Side-chain changes in a minibinder against a Carnobacterium acetyltransferase family protein

A tyrosine, sitting next to a tryptophan on a helix, was the most distinctive residue of this site on an acetyltransferase family protein from Carnobacterium. Much of the remaining site was acidic. All structures and effects on binding described here were computed, and none was tested in an experiment.

Target sequence: MKKNEINYQQATPKDYAQIIQVWKRSVLATHHFLKPEDMSSIEAEIRYWLPKMNVQVWSQSEKMIGFSAVSEDTLEMLFIDPNQIGKGYGKQILKELLSAFEVTKVDVNEQNEAAVTFYLKNGFQIATRDELDSEGRAYPILHLELTK

Starting binder sequence: SPRLPPEEAKRLRRRLKKKYVRLAARGAVRLGLRADPALEAEFDAFVDAADRVVSYDDAEALLDSAREHSILRDEIFGPEGMSGAEFVERYLR

Backbone model:
């Protein structure tokens, strides 16, 4: 473990406040297309789902890098604190999620072009695309699958 | 409709739960109902029932029941009261 120096633990309720703060910072830095109203709505969804998913807190030297959430074979969320971006952690975490958690599917906002590019470069392909919400405003979700 | 193949049923259950909770959470925020215990119990009841869905008919019946009892009926099903069948056709097929 010392060579890469990142590790993970299963999140517990004591971690949720920090997880939400990392999510907020990451989204503000990477999801400029989200309206504030939609951020509030999505936060409510996340708070409902967090205790029901397999959530990992990723750290280096006791400093939180980010978190991931897995449901069966699907990576539901992966967010890295913006202060930790550019250090190769995303690829390291994804490798562990694919091997140790047997993730084969990931959902990503189509408008988050950097994340889409990241997953496509790391062995995923677009399988399906979800329709927009009932109000005609769109945050389309791409459902990606590992190509073997 | 007949029972779906296992992987298709799994996909339907996942989409059903995510779409319902998404619409409900949006409605709750719009109405200032965040952290309402009755609303959380309603979400849990729907999600639990959705985990037993194995056909489109099951999904339609569950949605019709939710439409009759939801605190957020108008926010989830619209002011005209979208039926479970209409919900499935619009969001889940």
């Amino acid at each position: 473990m010392k060579k890469n120096e990142i590790n993970y633990q299963q999140a517990t309720p004591k971690d949720y406040a920090q997880i939400i703060q990392v999510w907020k910072r990451s989204v503000l830095a990477t999801h400029h297309f989200l309206k504030p109203e939609d951020m509030s709505s999505i936060e409510a969804e996340i708070r409902y789902w967090l205790p029901k998913m397999n959530v990992q807190v990723w750290s280096q030297s006791e400093k939180m890098i980010g978190f991931s959430a897995v449901s069966e074979d699907t990576l539901e969320m992966l967010f890295i604190d913006p202060n930790q971006i550019g250090k190769g952690y995303g690829k390291q975490i994804l490798k562990e999620l694919l091997s140790a958690f047997e993730v084969t599917k990931v959902d990503v906002n189509e408008q988050n072009e950097a994340a889409v590019t990241f997953y496509l470069k790391n062995g995923f392909q677009i399988a399906t695309r979800d329709e927009l919400d009932s109000e005609g405003r769109a945050y389309p979700i791409l459902h990606l699958e590992l190509t073997k | 409709s007949p029972r779906l193949p296992p992987e298709e049923a799994k996909r339907l259950r996942r989409r059903l739960k995510k779409k319902y909770v998404r619409l409900a959470a949006r409605g709750a925020v719009r109405l200032g109902l965040r952290a309402d215990p009755a609303l959380e119990a309603e979400f849990d009841a729907f999600v639990d029932a959705a985990d037993r869905v194995v056909s489109y008919d099951d999904a339609e019946a569950l949605l019709d029941s939710a439409r009759e009892h939801s605190i957020l009926r108008d926010e989830i099903f619209g002011p005209e009261g979208m039926s479970g069948a209409e919900f499935v056709e619009r969001y889940l097929r």

In the starting model, binder Val21 on helix 1 and Val47 on helix 2 rested against that aromatic pair, target Tyr48 and Trp49. Helix 1 also presented lysines and arginines to the target's carboxylates. Each variant was built on and compared with the best design so far, called the reference, and all mutations were in the binder.

It was through Arg14 to Glu that the starting binder was first modified, and its predicted affinity fell sharply. The arginine, on helix 1, had formed salt bridges with Glu76 and Asp107 on the target's strands. With glutamate there, the binder could not be placed reliably. Reversing the charge presumably turned attraction into repulsion.

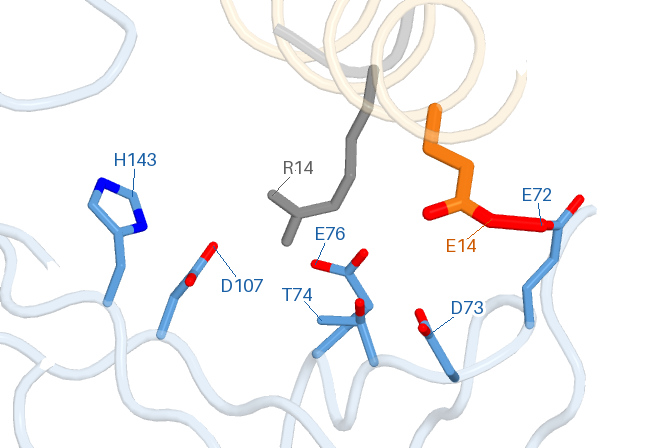
Binder Arg14 to Glu, with the old side chain in gray, the new one in orange, and target residues including Glu76 and Asp107 in blue. Dashes in these pictures mark polar contacts in a single prediction; the discussion ignores those that don't recur across predictions.

Per the model, Val47 to Tyr together with Arg90 to Leu probably lowered affinity a great deal. Binder Val47 had touched target Tyr48 and Trp49, whereas binder Arg90, on helix 5, had no consistent partner. No dependable binding arrangement emerged. Crowding by the larger tyrosine was a plausible cause, but neither mutation was tried alone.

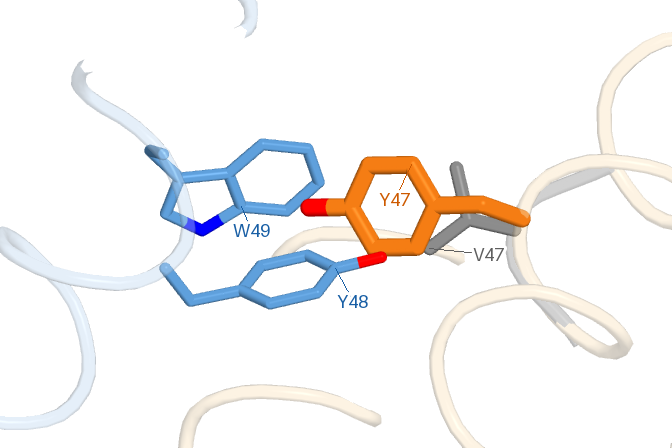
Binder Val47 to Tyr near target Tyr48 and Trp49, with the variant superimposed on the earlier design's pose.

As long as Phe43 to Leu was included, the binder was predicted to outbind the reference by a wide margin. Both side chains on helix 2 lay against target Tyr48, so the contacts alone did not explain the gain. The smaller, more flexible leucine may have fitted the tyrosine better than a rigid ring did. This variant became the reference.

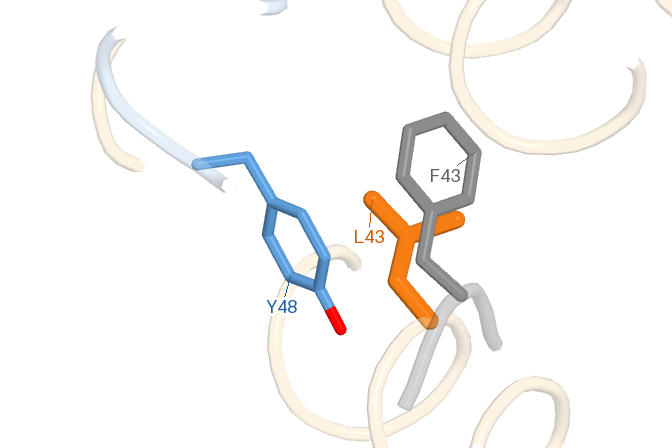
Binder Phe43 to Leu beside target Tyr48.

The Glu40 to Leu change seemed to help predicted binding. The glutamate, also on helix 2, had made no lasting contact, whereas leucine reached target Tyr48, probably covering more of the ring with nonpolar surface. Elsewhere, binder Arg90 gained a salt bridge to target Asp133. The new reference carried both Leu40 and Leu43.

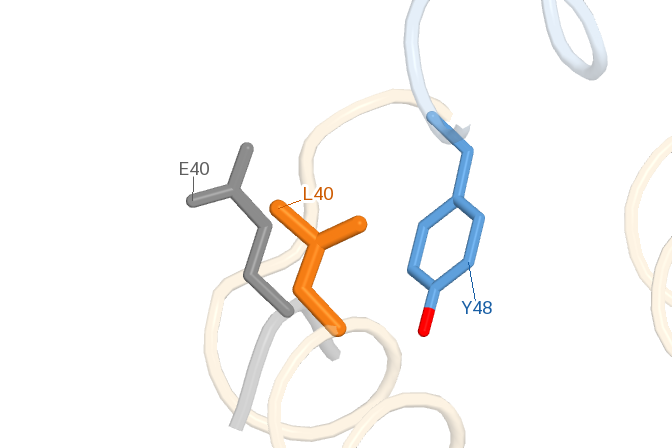
Binder Glu40 to Leu beside target Tyr48.

The complex between the target and the Lys19 to Ala variant was modelled as about as tight as the reference. This helix 1 lysine had only grazed target Leu132 and Asp133, so there was apparently little to lose. Alanine had no regular partner, and the bridge from binder Arg90 disappeared. The mutation was not kept.

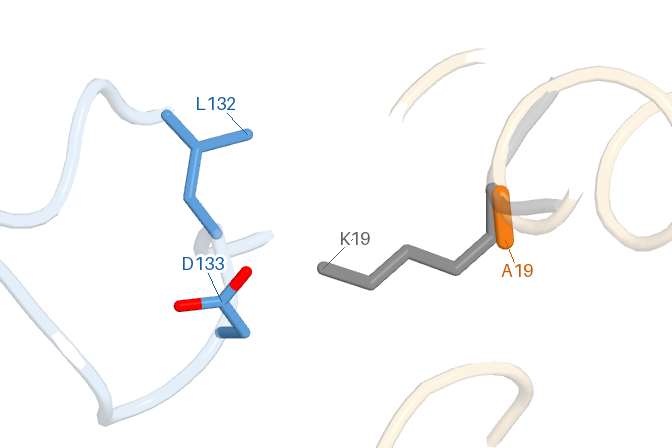
Binder Lys19 to Ala with target Leu132 and Asp133.

Following Ala25 to Leu, the complex showed essentially unchanged predicted binding. On helix 1, alanine had sat against target Ala44 and Glu45, and leucine extended to target Tyr48 as well. However, binder Leu40 lost its contact with that tyrosine, and binder Arg90 lost its bridge. Gains and losses may have cancelled, and the reference stood.

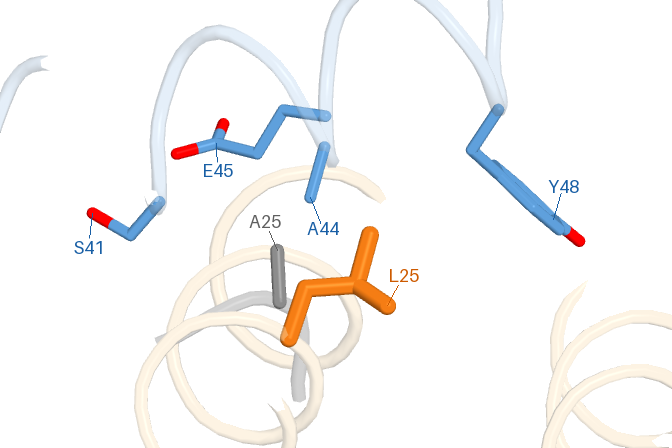
Binder Ala25 to Leu among target Ser41, Ala44, Glu45 and Tyr48.

With Val21 to Phe as the next modification, computed affinity fell. Phenylalanine still met target Tyr48 and Trp49, but its neighbors shifted. Binder Lys17 came off target Trp49, binder Lys18 lost its salt bridge to target Asp107, and binder Ala25 traded target Ala44 for Ser41. The ring was probably too bulky for helix 1 to sit as before.

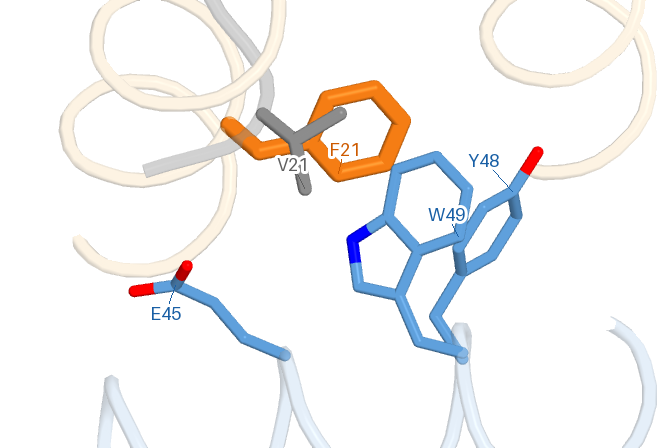
Binder Val21 to Phe with target Glu45, Tyr48 and Trp49.

According to the model, Arg22 to Gly combined with Ala25 to Phe probably weakened binding severely. The binder adopted a different pose. Its Arg22 had lain along target Glu45 and formed a salt bridge with it, whereas glycine merely brushed target Ser71 and Glu72. Binder position 25 moved from target Ala44 and Glu45 to Trp49, Met53 and Glu76. The ring may not have fitted the original site in this combination, though the two effects could not be separated.

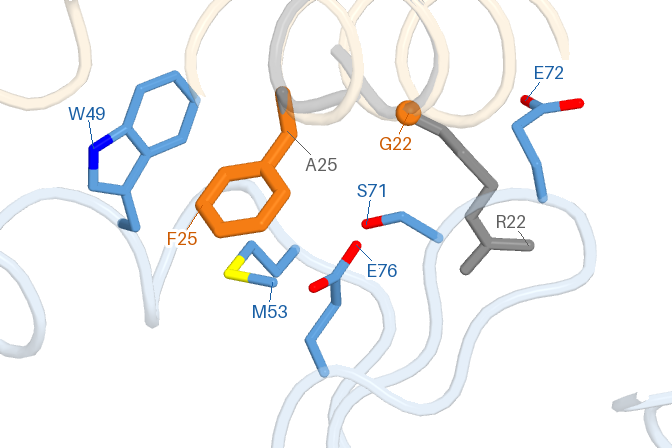
Binder Arg22 to Gly and Ala25 to Phe near target Trp49, Met53, Ser71, Glu72 and Glu76, with the old binder superimposed on the new pose.

With Arg26 to Trp included, the binder was expected to track the reference closely. This helix 1 arginine had touched target Ser41 and paired with target Glu135. Tryptophan spread across target Asp38, Ser41, Ile42, Glu45, Arg137 and Tyr139, and hydrogen bonded to that Glu45. Binder Lys19 also settled against target Leu132. Lost salt bridges at binder positions 26 and 90, plus binder Arg30 approaching the like-charged target Arg137, may have offset the wider contact. Arginine stayed.

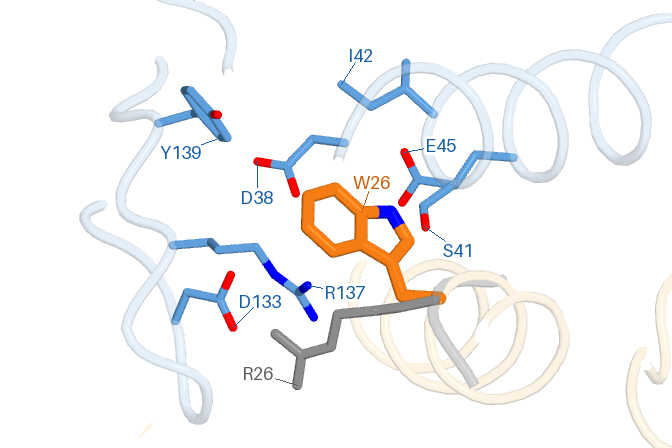
Binder Arg26 to Trp amid target residues including Asp38, Ser41, Ile42, Glu45, Arg137 and Tyr139.

The Ala25 to Tyr change seemed to do little to predicted affinity. Like leucine, tyrosine kept target Ala44 and Glu45 and added Tyr48. Target Ser41 passed from binder Arg26 to binder Val29, and binder Arg90 lost its bridge. The mutation was not kept, but it suggested that ring size alone could not explain the earlier result with phenylalanine here.

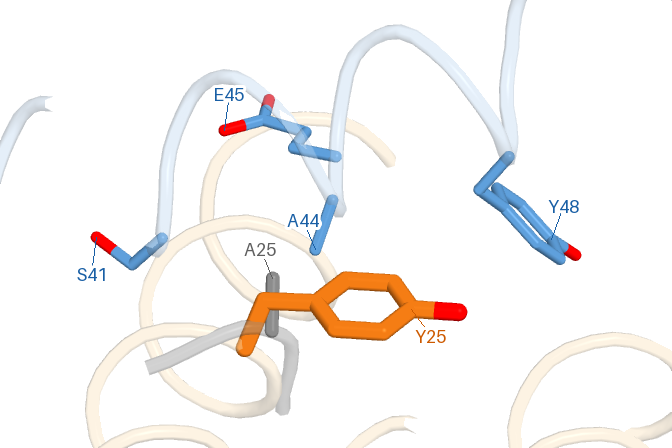
Binder Ala25 to Tyr among target Ser41, Ala44, Glu45 and Tyr48.

The complex with the Lys19 to Ile variant was predicted to hold about as tightly as the reference. Isoleucine turned the lysine's glancing approach into a firmer contact with target Leu132. Since neither trimming this side chain nor adding nonpolar contact mattered much, it looked peripheral. The reference was unchanged.

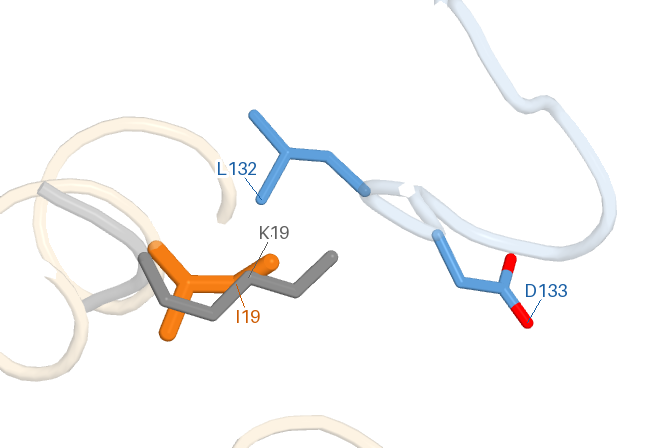
Binder Lys19 to Ile with target Leu132 and Asp133.

Following Arg14 to Thr, the modelled complex showed impaired binding. Short, neutral threonine could not replace the salt bridges to target Glu76 and Asp107, and the bridge from binder Arg90 went too. Together with the glutamate result, this suggested that the acidic patch rewarded a long, positive side chain, and that merely avoiding repulsion was not enough.

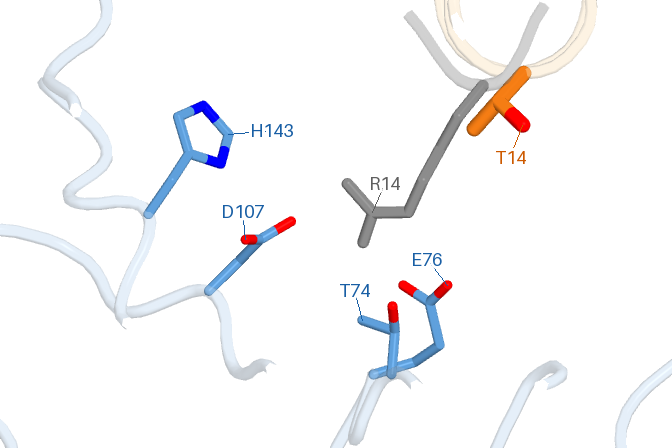
Binder Arg14 to Thr with target Thr74, Glu76, Asp107 and His143.

The binder was then modified through Val29 to Ala, and its predicted affinity dropped. Valine, toward the end of helix 1, had leaned on target Ser40, and alanine lost that contact. Binder Arg11 gained a salt bridge to target Asp130 while binder Arg90 lost its own. Valine's extra methyl groups probably helped seat this end of the helix.

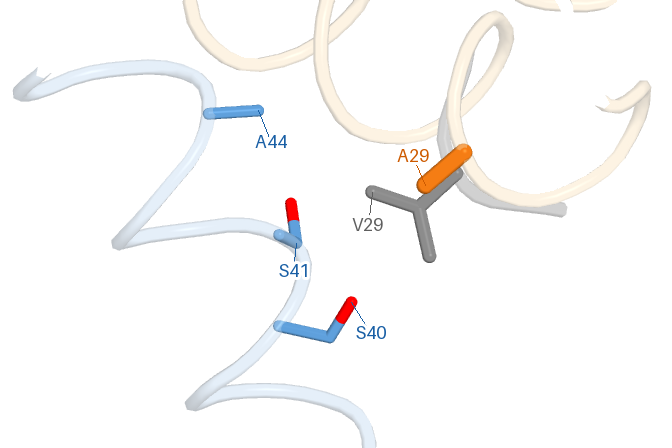
Binder Val29 to Ala near target Ser40, Ser41 and Ala44.

Per the model, Val21 to Lys probably cut affinity drastically. Where valine had nestled against target Tyr48 and Trp49, the lysine variant yielded no trustworthy complex. Burying a long, charged side chain there would likely strip away its water without adequate compensation.

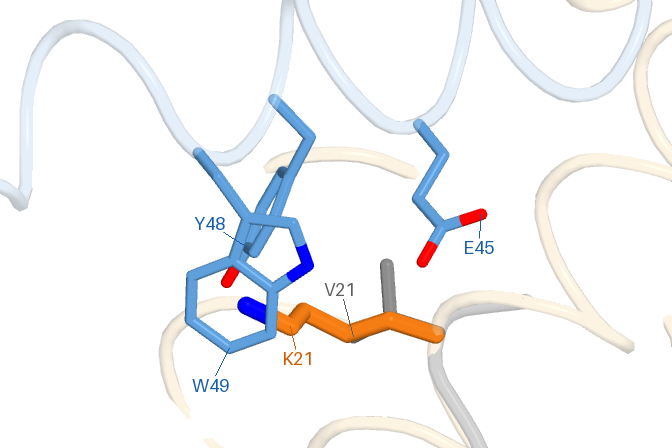
Binder Val21 to Lys near target Glu45, Tyr48 and Trp49, with the variant superimposed on the earlier design's pose.

As long as Lys19 to Gly and Arg22 to Gly were both included, the binder was predicted to outbind the reference. Binder Gly19 only skimmed target Ser134, and binder Gly22 gave up the arginine's salt bridge, retaining faint contact with target Glu45 and Glu135. On binder helix 5, Arg90 lost its bridge, but Tyr91 now lay against the target loop at Glu135 and Gly136. Removing the long side chains may have made room for that contact, although neither mutation could be credited alone. Both were carried forward.

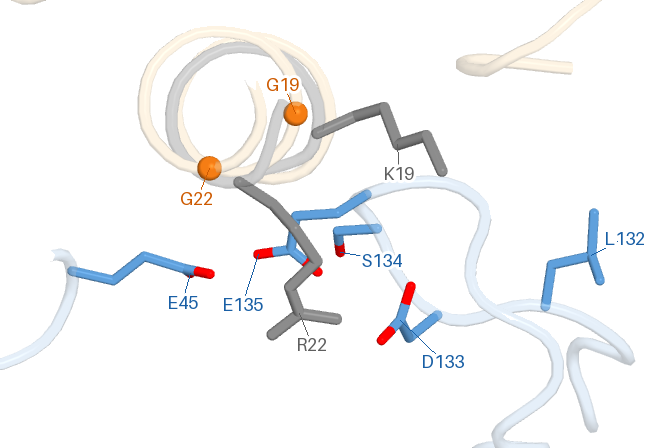
Binder Lys19 to Gly and Arg22 to Gly with target Glu45, Leu132, Asp133, Ser134 and Glu135.

The Val21 to Trp change seemed to hurt predicted binding badly. Tryptophan kept target Tyr48 and Trp49 and added Ala44 and Glu45, but binder Ala25 lost target Ala44 and binder Leu40 lost target Tyr48. Binder Arg26 moved from target Ser41 to Arg137, while binder Val29 picked up that serine. As with phenylalanine, a large ring apparently made its contacts at its neighbors' expense, and valine stayed.

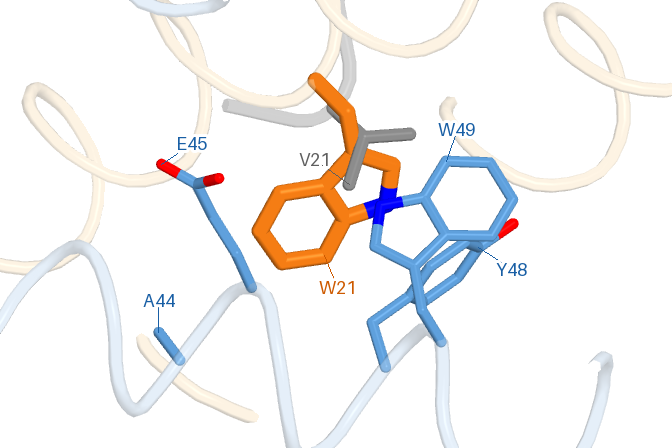
Binder Val21 to Trp with target Ala44, Glu45, Tyr48 and Trp49.

The best design overall combined Lys19 to Gly, Arg22 to Gly, Glu40 to Leu and Phe43 to Leu. It had a confidently modelled interface and was predicted to bind far better than the start.

Final binder sequence: SPRLPPEEAKRLRRRLKKGYVGLAARGAVRLGLRADPALLAELDAFVDAADRVVSYDDAEALLDSAREHSILRDEIFGPEGMSGAEFVERYLR

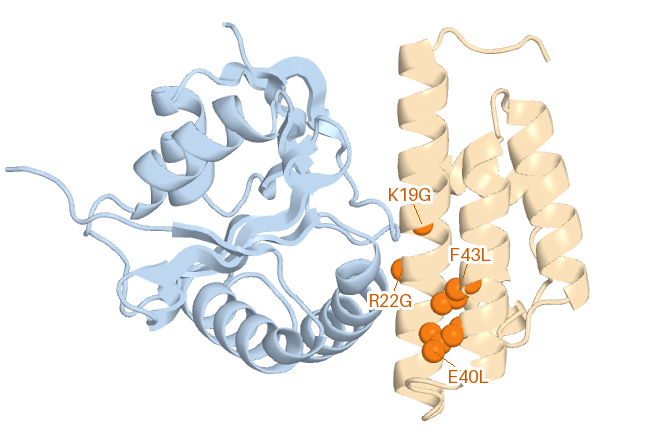
The whole final complex, with the target in pale blue, the binder in pale orange, and side chains that differ from the start as orange spheres.

The predictions favored modestly sized aliphatic side chains around target Tyr48 and Trp49: valine at binder positions 21 and 47, and leucine at 40 and 43. Beside them, binder Asp44, which was never varied, hydrogen bonded to target Tyr48 and paired with target Lys52. The acidic strands called for positive charge with reach, most clearly binder Arg14 against target Glu76 and Asp107, while binder Lys10, Arg15 and Lys18 supplied further salt bridges. Binder position 29 did better with valine than alanine against target Ser40, and glycines at binder positions 19 and 22 were favored as a pair, with binder Tyr91 meeting the target loop.

Extra contact from single mutations at binder positions 19, 25 and 26 brought no predicted benefit. The choices the predictions argued against in the binder were an acidic or short neutral residue at 14, an aromatic ring or lysine at 21, alanine at 29 and, less certainly, tyrosine at 47.